Reading an antibody interface one substitution at a time: a paratope on a small leader peptide protein

The target is an NHLP leader peptide family natural product from Paenibacillus, and the sequence shown may be only one domain of it.

Target sequence: MITVPSDRENELREQVIEKAWADSAFRLHLLTDPKAAILKEFGIDIPAEFNLKVLEETDDTFYLVLPKKPDDKDSLTSQVCVPRW

The binder is an antibody Fv, a heavy and a light variable domain, and it starts from this sequence:

Starting design: VH: QVQLVQSGAEVKKPGASVKVSCKASGYSFTSFDLHWVRQAPGQGLEWMGTIRPVSGRTNYAQKFQGRVSMTRDTSTSTVYMELSSLRYEDTAVYYCARLLQSYELGGIPLKPLPEDYWGQGTLVTVSS VL: QSVLTQPASVSGSPGQSITISCTGTSSNIGRYDYVSWYQQHPGKAPKLMIYEVSKRPSGVSSRFSGSKSGNTASLTISGLQAEDEADYYCFSDASNGRYVFGGGTKLTVL

Here is the predicted structure of the unmutated complex.
Amino acid sequence: MITVPSDRENELREQVIEKAWADSAFRLHLLTDPKAAILKEFGIDIPAEFNLKVLEETDDTFYLVLPKKPDDKDSLTSQVCVPRW
Amino acid sequence: QVQLVQSGAEVKKPGASVKVSCKASGYSFTSFDLHWVRQAPGQGLEWMGTIRPVSGRTNYAQKFQGRVSMTRDTSTSTVYMELSSLRYEDTAVYYCARLLQSYELGGIPLKPLPEDYWGQGTLVTVSS
Amino acid sequence: QSVLTQPASVSGSPGQSITISCTGTSSNIGRYDYVSWYQQHPGKAPKLMIYEVSKRPSGVSSRFSGSKSGNTASLTISGLQAEDEADYYCFSDASNGRYVFGGGTKLTVL
């Protein structure tokens, strides 16, 4: 089974990205310690069990994000995974 | 310490425009969206739209699409709501508000700041 | 013509419990768990009483509780007091970065 990111997950992603583009101090903090940066800036406490990595693309560096492989018992519906971020 | 202070009451004629300001203080202006909500006398609350100050991006209720314009000035931490082609039924108190924002990650709701802040309201009267 | 339908008025006596309903559709109330309830006294800005269906902000009495079933959200006020006399609005996510208020319910404490 494949799920797409929710509207609320997409909203968080967009808010964080736009802030990072507009505020270089926030961008540096986000790249160094993303959960602390998001907590300080937005008051959002990301659970300790989540690991969040922030990667900054450049003109010659791109990232192909491989989503978690679907469980075999979920194969009845969809074979395509969508990255969360 | 968070404050949203709005401009004063306005009296306008039908067909005119009104521009209400909302100055934010006590928080990082570009980190939170602001909403505009109006209330006609004796009537309910009506959501008009949202502006994201970091980018200026807006979302408007369909009813106001084409008549409302929301803008911001990050240098003064101020948002503006302009409503054009005013009608008598646009007579209302107009509020700006920083409403509680909810997010998710990995399909799980994140714990938000459980805080909601409203401006004092701006009465706009449309009369001939 | 609110998309979210509330009764126009409800009433109760001090000490009783009352429930205010807010009925939407599978596109708003039925789709999202982002329902809030606002209390408004005359001449005042609205005050957030419930968020995310059932959660209370700090400083809001535990007499206020919220729930949702299908396309209907409910606000329950127990131990009704005179100060609870106010207008109450539900507020919901409505897709695509848009939101909607219910039509409002006037609570009278008799």

Residues are numbered sequentially along each chain as shown, not by an antibody scheme. Every structure and every effect described here is computed, and no experiment has confirmed any of them.

In the starting model the heavy chain does most of the work. Its first two CDR loops lie along a target helix rich in acidic residues. Heavy Arg52 forms salt bridges with target Glu11 and Glu18, heavy Arg57 forms one with target Glu14, and heavy Ser28, Thr30 and Ser31 hydrogen-bond around target Lys19 and Glu41. The long CDR-H3 reaches a greasier area, where heavy Leu105, Ile108 and Leu110 meet target Ile44, Ile46, Pro47, Phe50 and Trp85. The light chain contributes a small patch around target Asp7 and Arg8. Each mutant below is built on the current lead, which at first is this starting design. A good exercise is to guess each effect as soon as the substitution is named.

The first mutant carries the substitution Y34K in CDR-L1 of the light chain. Light Tyr34 lies against target Arg8, offering its aromatic ring to a positively charged side chain. The result is a predicted loss, so the starting design remains the current lead. The model finds no trustworthy placement for light Lys34. A likely reason is charge: lysine and Arg8 are both positive and should repel.

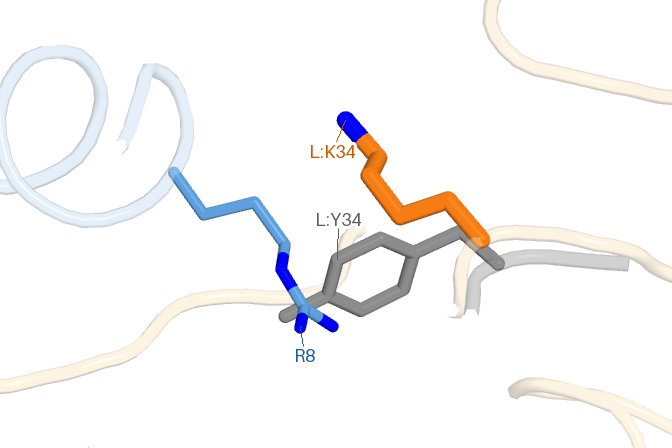
Light Y34K beside target Arg8, with the old side chain in gray, the new one in orange and the target in blue. Throughout, dashed lines are the polar contacts of just the one model drawn; a bond that most other predictions lack is treated as absent in the text.

The next mutant carries I108V in CDR-H3 of the heavy chain. Heavy Ile108 rests on target Phe50, a contact between two hydrophobic side chains. The predicted effect is neutral, and the current lead stays as it is. Heavy Val108 still rests on Phe50. Valine is only one carbon smaller and just as greasy, which probably explains why so little changes.

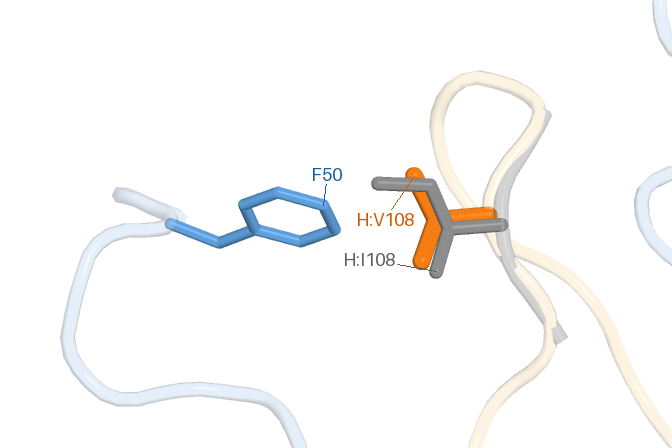
Heavy I108V beside target Phe50.

Next comes S95I in CDR-L3 of the light chain. Light Ser95 has no steady contact with the target. There is no clear predicted gain or loss, and the substitution is not carried forward. Light Ile95 has no steady contact either, so swapping a small polar residue for a larger hydrophobic one probably matters little to the interface here.

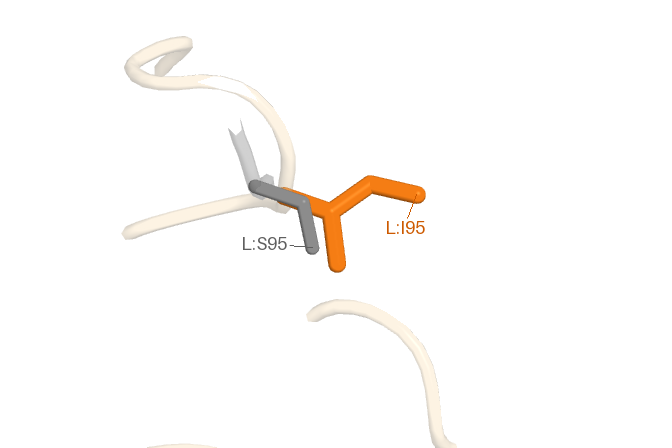
Light S95I, with no target residue close enough to be drawn.

In this mutant the substitution is L113I, near the end of CDR-H3. Heavy Leu113 sits against target Gly43, a residue with no side chain of its own. The predicted effect is close to zero, and the current lead is kept. Heavy Ile113 still sits against Gly43, although heavy Leu110 nearby no longer touches target Pro47. Leucine and isoleucine have the same size and greasiness, which fits the even result.

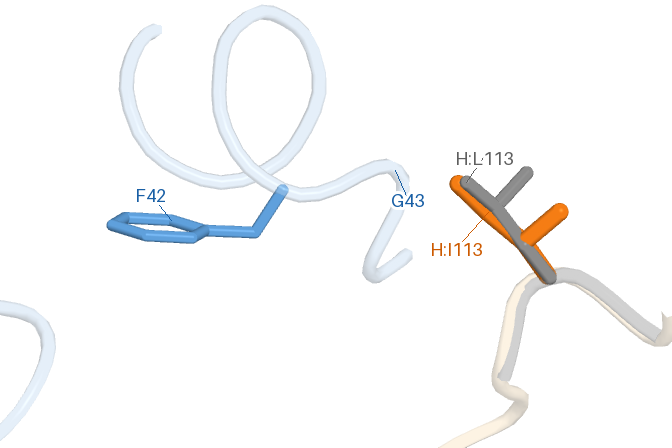
Heavy L113I beside target Phe42 and Gly43.

The next substitution is S31F in CDR-H1. Heavy Ser31 is busy: its backbone hydrogen-bonds to target Gln15, its side chain hydrogen-bonds to target Lys19 and Glu41, and it also lies against Glu41 and Phe42. The predicted effect is negative, and the current lead does not change. Heavy Phe31 has no reliable position in the model. Phenylalanine is much larger than serine and its side chain cannot hydrogen-bond, so it probably suits this polar spot poorly.

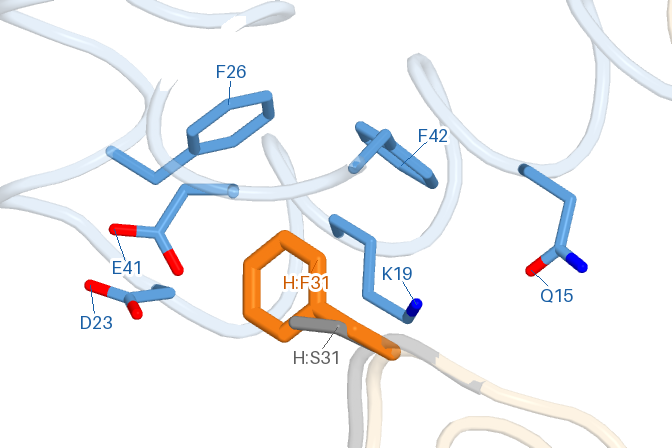
Heavy S31F near target Gln15, Lys19, Glu41 and Phe42.

One residue along, the next mutant carries F32L. Heavy Phe32 stacks its bulk against target Phe42, aromatic next to aromatic. The model returns a predicted loss, and Phe32 stays in the current lead. Heavy Leu32 is not placed with confidence. Leucine is hydrophobic too, so greasiness alone does not seem to be enough; the missing aromatic ring is the likelier cause.

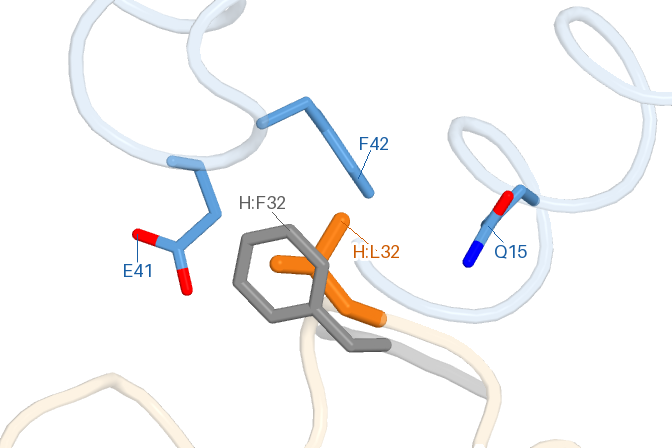
Heavy F32L near target Gln15, Glu41 and Phe42.

The substitution now is L110K in CDR-H3. Heavy Leu110 nestles against target Ile44 and Pro47, both hydrophobic. This brings a large predicted loss, and the current lead is unchanged. The model cannot settle heavy Lys110 in any dependable position. Lysine carries a charge that prefers water, and burying it among greasy neighbours is probably costly.

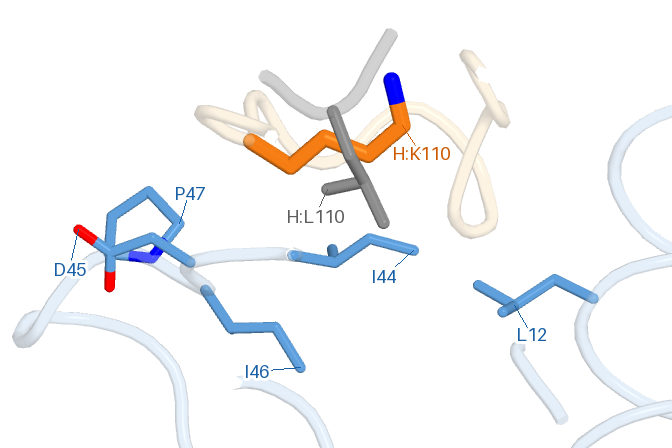
Heavy L110K near target Leu12, Ile44, Asp45, Ile46 and Pro47.

Next is G106A, also in CDR-H3. Heavy Gly106 has no side chain, and its backbone hydrogen-bonds to target Glu9. The predicted effect is neutral, and glycine stays in the current lead. Heavy Ala106 makes the same backbone hydrogen bond to Glu9. Since the contact does not depend on a side chain, one added methyl group probably makes little difference.

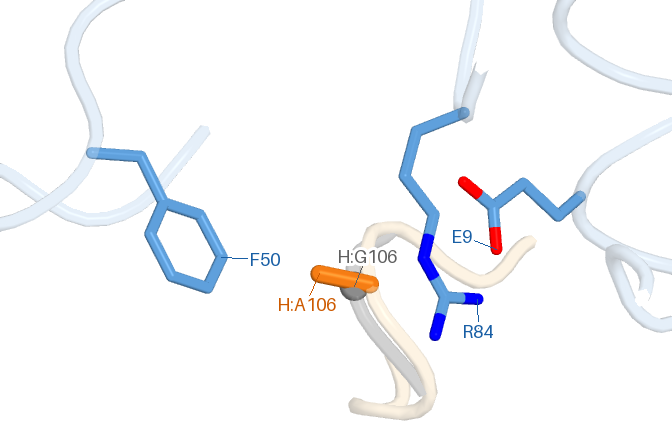
Heavy G106A near target Glu9, Phe50 and Arg84.

The next mutant carries D33N in CDR-H1. Heavy Asp33 makes only marginal contact with target Gln15, and target Glu11 is close by. Here there is a predicted gain, and D33N becomes part of the current lead. Heavy Asn33 now hydrogen-bonds to both Glu11 and Gln15. Around it, heavy Arg52 comes to lie on target Glu18 but gives up its hydrogen bond to Gln15, heavy Ser55 gains a hydrogen bond to Glu18, and heavy Ser31 loses its backbone bond to Gln15. The likely reason is that asparagine is neutral, so it avoids placing a negative charge near the negative Glu11.

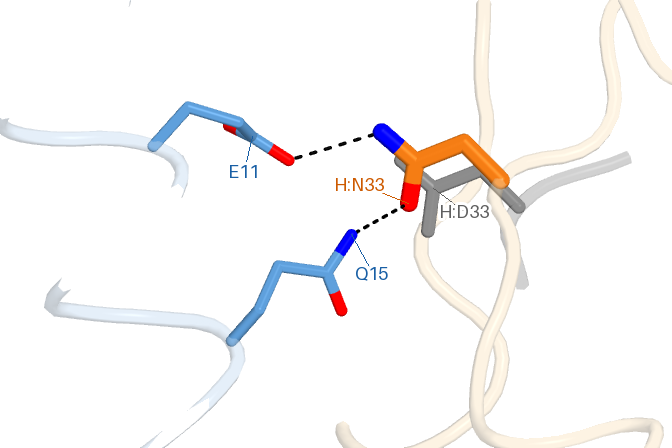
Heavy D33N beside target Glu11 and Gln15.

With Asn33 in place, the next substitution is E104N in CDR-H3. Heavy Glu104 hydrogen-bonds to target Ser6 and lies against target Arg8 and Glu9. The predicted effect is negative and large, and the current lead keeps Glu104. Heavy Asn104 holds the hydrogen bond to Ser6 but drops the other two contacts. Farther off, heavy Leu105 loses target Ile46 and Phe50, and heavy Asn33 loses Gln15. New contacts, from heavy Ser31 to the backbone of Glu41 and from light Tyr99 to Arg8, do not make up for this. Asparagine is shorter and uncharged, so it probably complements the positive Arg8 less well.

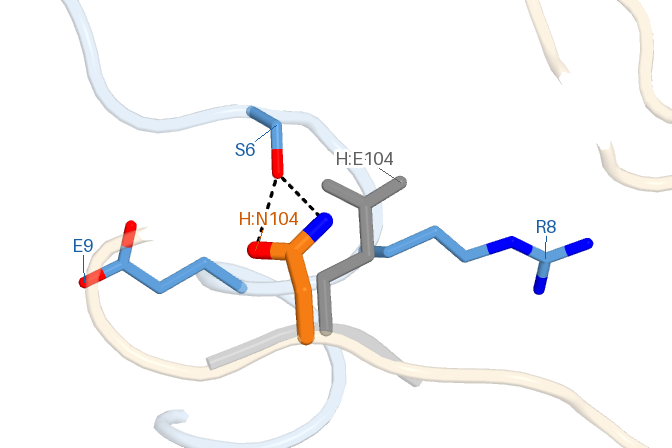
Heavy E104N near target Ser6, Arg8 and Glu9.

The neighbouring position is next, with L105K. Heavy Leu105 fits among target Ile46, Phe50 and Trp85, a thoroughly hydrophobic setting. The mutant shows a large predicted loss, and the current lead stands. No confident placement emerges for heavy Lys105. As an inference, a charged side chain is a poor match for these three greasy partners.

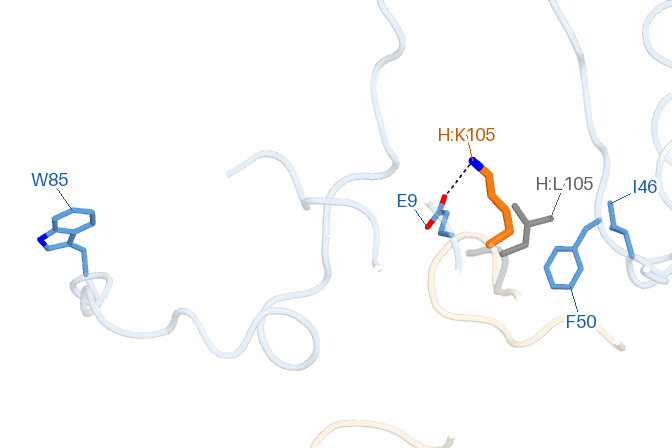
Heavy L105K near target Glu9, Ile46, Phe50 and Trp85.

In CDR-H2, the next mutant carries R52H. In the current lead heavy Arg52 forms salt bridges with target Glu11, Glu14 and Glu18 and lies along Gln15 and Glu18. A large predicted loss follows, and Arg52 is retained. Heavy His52 merely grazes Glu11 and Gln15, and heavy Ser55 loses its contacts with Glu18 as well. Histidine is shorter than arginine and mostly uncharged at neutral pH, so it probably cannot replace the salt bridges.

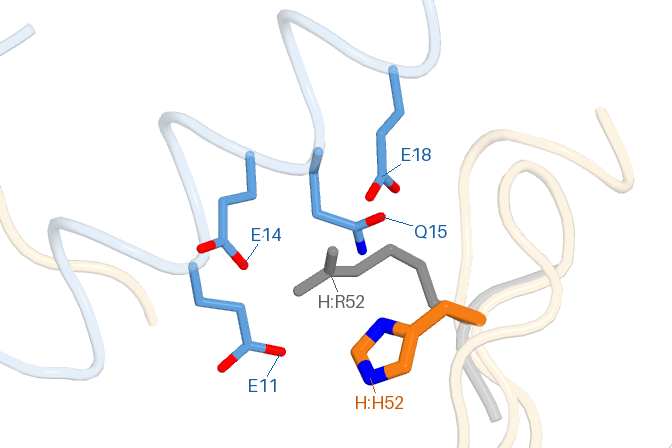
Heavy R52H near target Glu11, Glu14, Gln15 and Glu18.

The next substitution is P112V, late in CDR-H3. Heavy Pro112 has only slight contact with target Ile44. The predicted effect is positive, and P112V joins D33N in the current lead. Heavy Val112 itself does little, brushing target Gly43. The changes lie around it: the backbone of heavy Lys111 pairs with that of target Asp45, heavy Leu110 reaches Ile46, and heavy Gln101 meets Glu11, while heavy Arg52 no longer lies on Glu18. Valine lacks proline's rigid ring, so the loop may settle more easily against the target, though the contacts do not prove it.

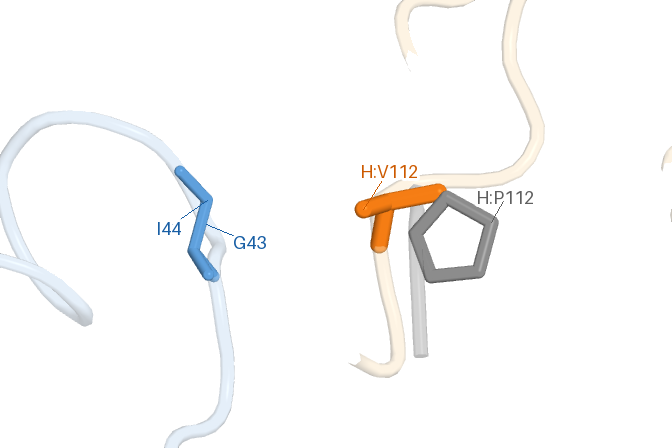
Heavy P112V beside target Gly43 and Ile44.

Position 113 returns in the next mutant, this time with L113N. Heavy Leu113 still sits against target Gly43. The outcome is a predicted loss, and leucine stays in the current lead. Heavy Asn113 has only a faint contact with Gly43. Isoleucine kept this contact earlier, so the likely problem is that asparagine is polar where a greasy side chain fits.

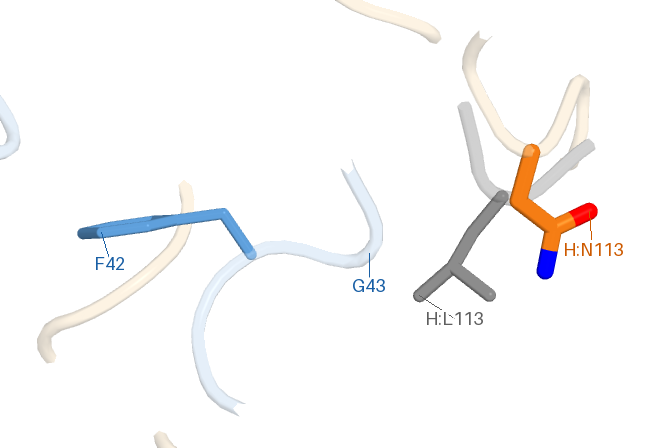
Heavy L113N beside target Phe42 and Gly43.

Position 110 also returns, now with L110V. Heavy Leu110 currently touches target Ile44 and Ile46. The substitution gives a predicted loss, and the current lead remains. Heavy Val110 keeps Ile44 but not Ile46, while the backbone of heavy Gly107 gains a hydrogen bond to Glu9. Valine is hydrophobic but shorter, and probably fills the space less completely.

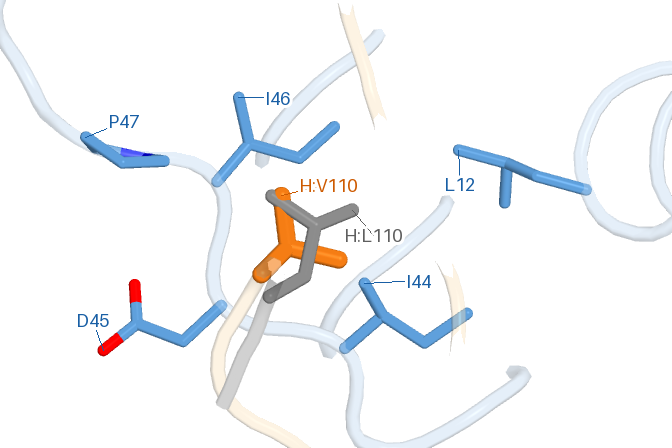
Heavy L110V near target Leu12, Ile44, Asp45, Ile46 and Pro47.

The next mutant carries S28V in CDR-H1. Heavy Ser28 hydrogen-bonds to target Lys19 and Glu41, two charged residues. The predicted effect is negative, and the current lead keeps serine. Heavy Val28 stays near both residues but with little real contact. Its side chain cannot hydrogen-bond, which is the probable reason.

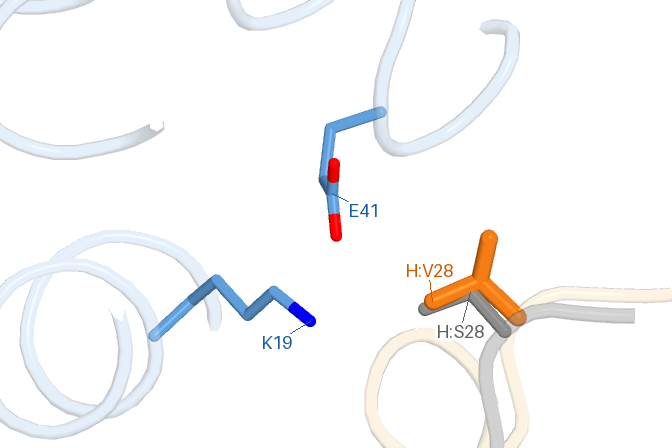
Heavy S28V beside target Lys19 and Glu41.

Next is P114Q, at the far end of CDR-H3. Heavy Pro114 has no steady contact with the target. The model reports a predicted gain, and P114Q enters the current lead beside D33N and P112V. The side chain of heavy Gln114 hydrogen-bonds to the backbone of target Phe42. Nearby, heavy Leu113 and target Gly43 pair through their backbones, heavy Val112 now rests on Ile44, and heavy Lys111 lies on Asp45; heavy Gln101 lets go of Glu11. Glutamine's polar side chain can form a hydrogen bond that proline's cannot, which probably helps.

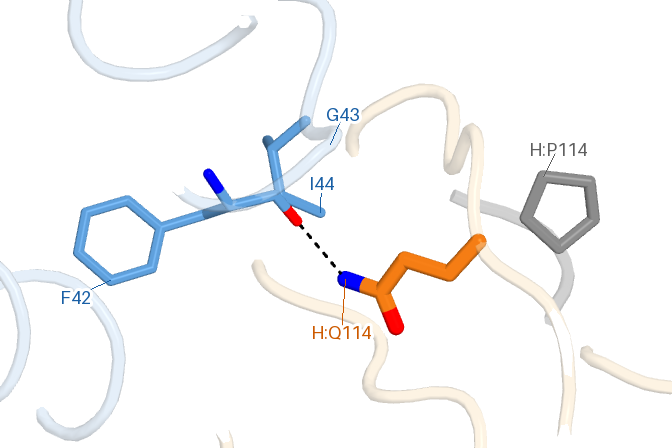
Heavy P114Q near target Phe42, Gly43 and Ile44, with the old binder laid onto the new pose.

The next mutant carries Y103G in CDR-H3. Heavy Tyr103 spreads over target Glu11, Leu12, Gln15 and Ile44. The result is a predicted loss, and the current lead keeps Tyr103. Heavy Gly103 has only a weak contact with Arg8. Heavy Glu104 loses its contacts with Arg8 and Glu9 and ends up near Glu9 with the same charge, and heavy Leu105 moves from Ile46 to Leu52. A new hydrogen bond from heavy Gln101 to Gln15 does not compensate. Glycine has no side chain to cover this surface, which probably accounts for the loss.

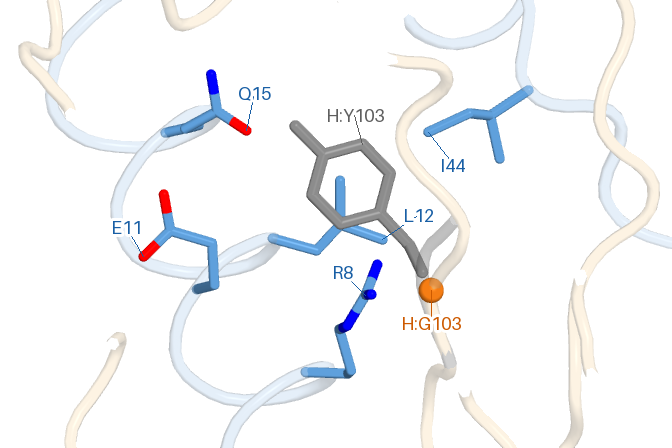
Heavy Y103G near target Arg8, Glu11, Leu12, Gln15 and Ile44.

The best design overall is therefore the starting antibody with D33N, P112V and P114Q, all in the heavy chain. Its predicted gain over the start is large, while confidence in its modelled interface is only moderate.

Final design: VH: QVQLVQSGAEVKKPGASVKVSCKASGYSFTSFNLHWVRQAPGQGLEWMGTIRPVSGRTNYAQKFQGRVSMTRDTSTSTVYMELSSLRYEDTAVYYCARLLQSYELGGIPLKVLQEDYWGQGTLVTVSS VL: QSVLTQPASVSGSPGQSITISCTGTSSNIGRYDYVSWYQQHPGKAPKLMIYEVSKRPSGVSSRFSGSKSGNTASLTISGLQAEDEADYYCFSDASNGRYVFGGGTKLTVL

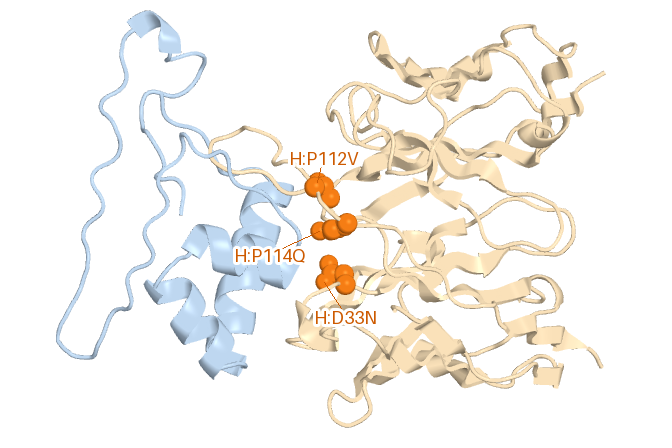
The whole final complex, target in pale blue and binder in pale orange, with the side chains that differ from the start as orange spheres.

What does this target want from a binder? Along the acidic helix, the predictions favor positive charge at heavy 52, where arginine reaches Glu11, Glu14 and Glu18 and histidine falls far short. They favor a neutral polar residue at heavy 33, where asparagine does better than aspartate. Around Lys19 and Glu41, they favor small hydrogen-bonding residues: serine outperforms valine at heavy 28 and phenylalanine at heavy 31. Next to Phe42, heavy 32 appears to need an aromatic ring.

For the greasy surface, the predictions favor leucine at heavy 105 and 110. Lysine is costly at both, and even valine is too small at 110. Heavy 108 accepts isoleucine or valine, and heavy 113 accepts leucine or isoleucine but not asparagine. Heavy 103 calls for a broad side chain such as tyrosine rather than glycine. Near Arg8, the predictions favor glutamate at heavy 104 and tyrosine rather than lysine at light 34.

At the end of CDR-H3, replacing proline helps at both 112 and 114. The benefit at 114 comes with a clear new hydrogen bond; the one at 112 is harder to explain. Heavy 106 tolerates glycine or alanine, and light 95 seems to matter little. The things to avoid are positive charge against Arg8, negative charge facing the helix glutamates, and charged or polar side chains in the hydrophobic contacts. Heavy Arg57 and light Asp93 also form salt bridges in the final model, but neither is varied here, so their importance remains open.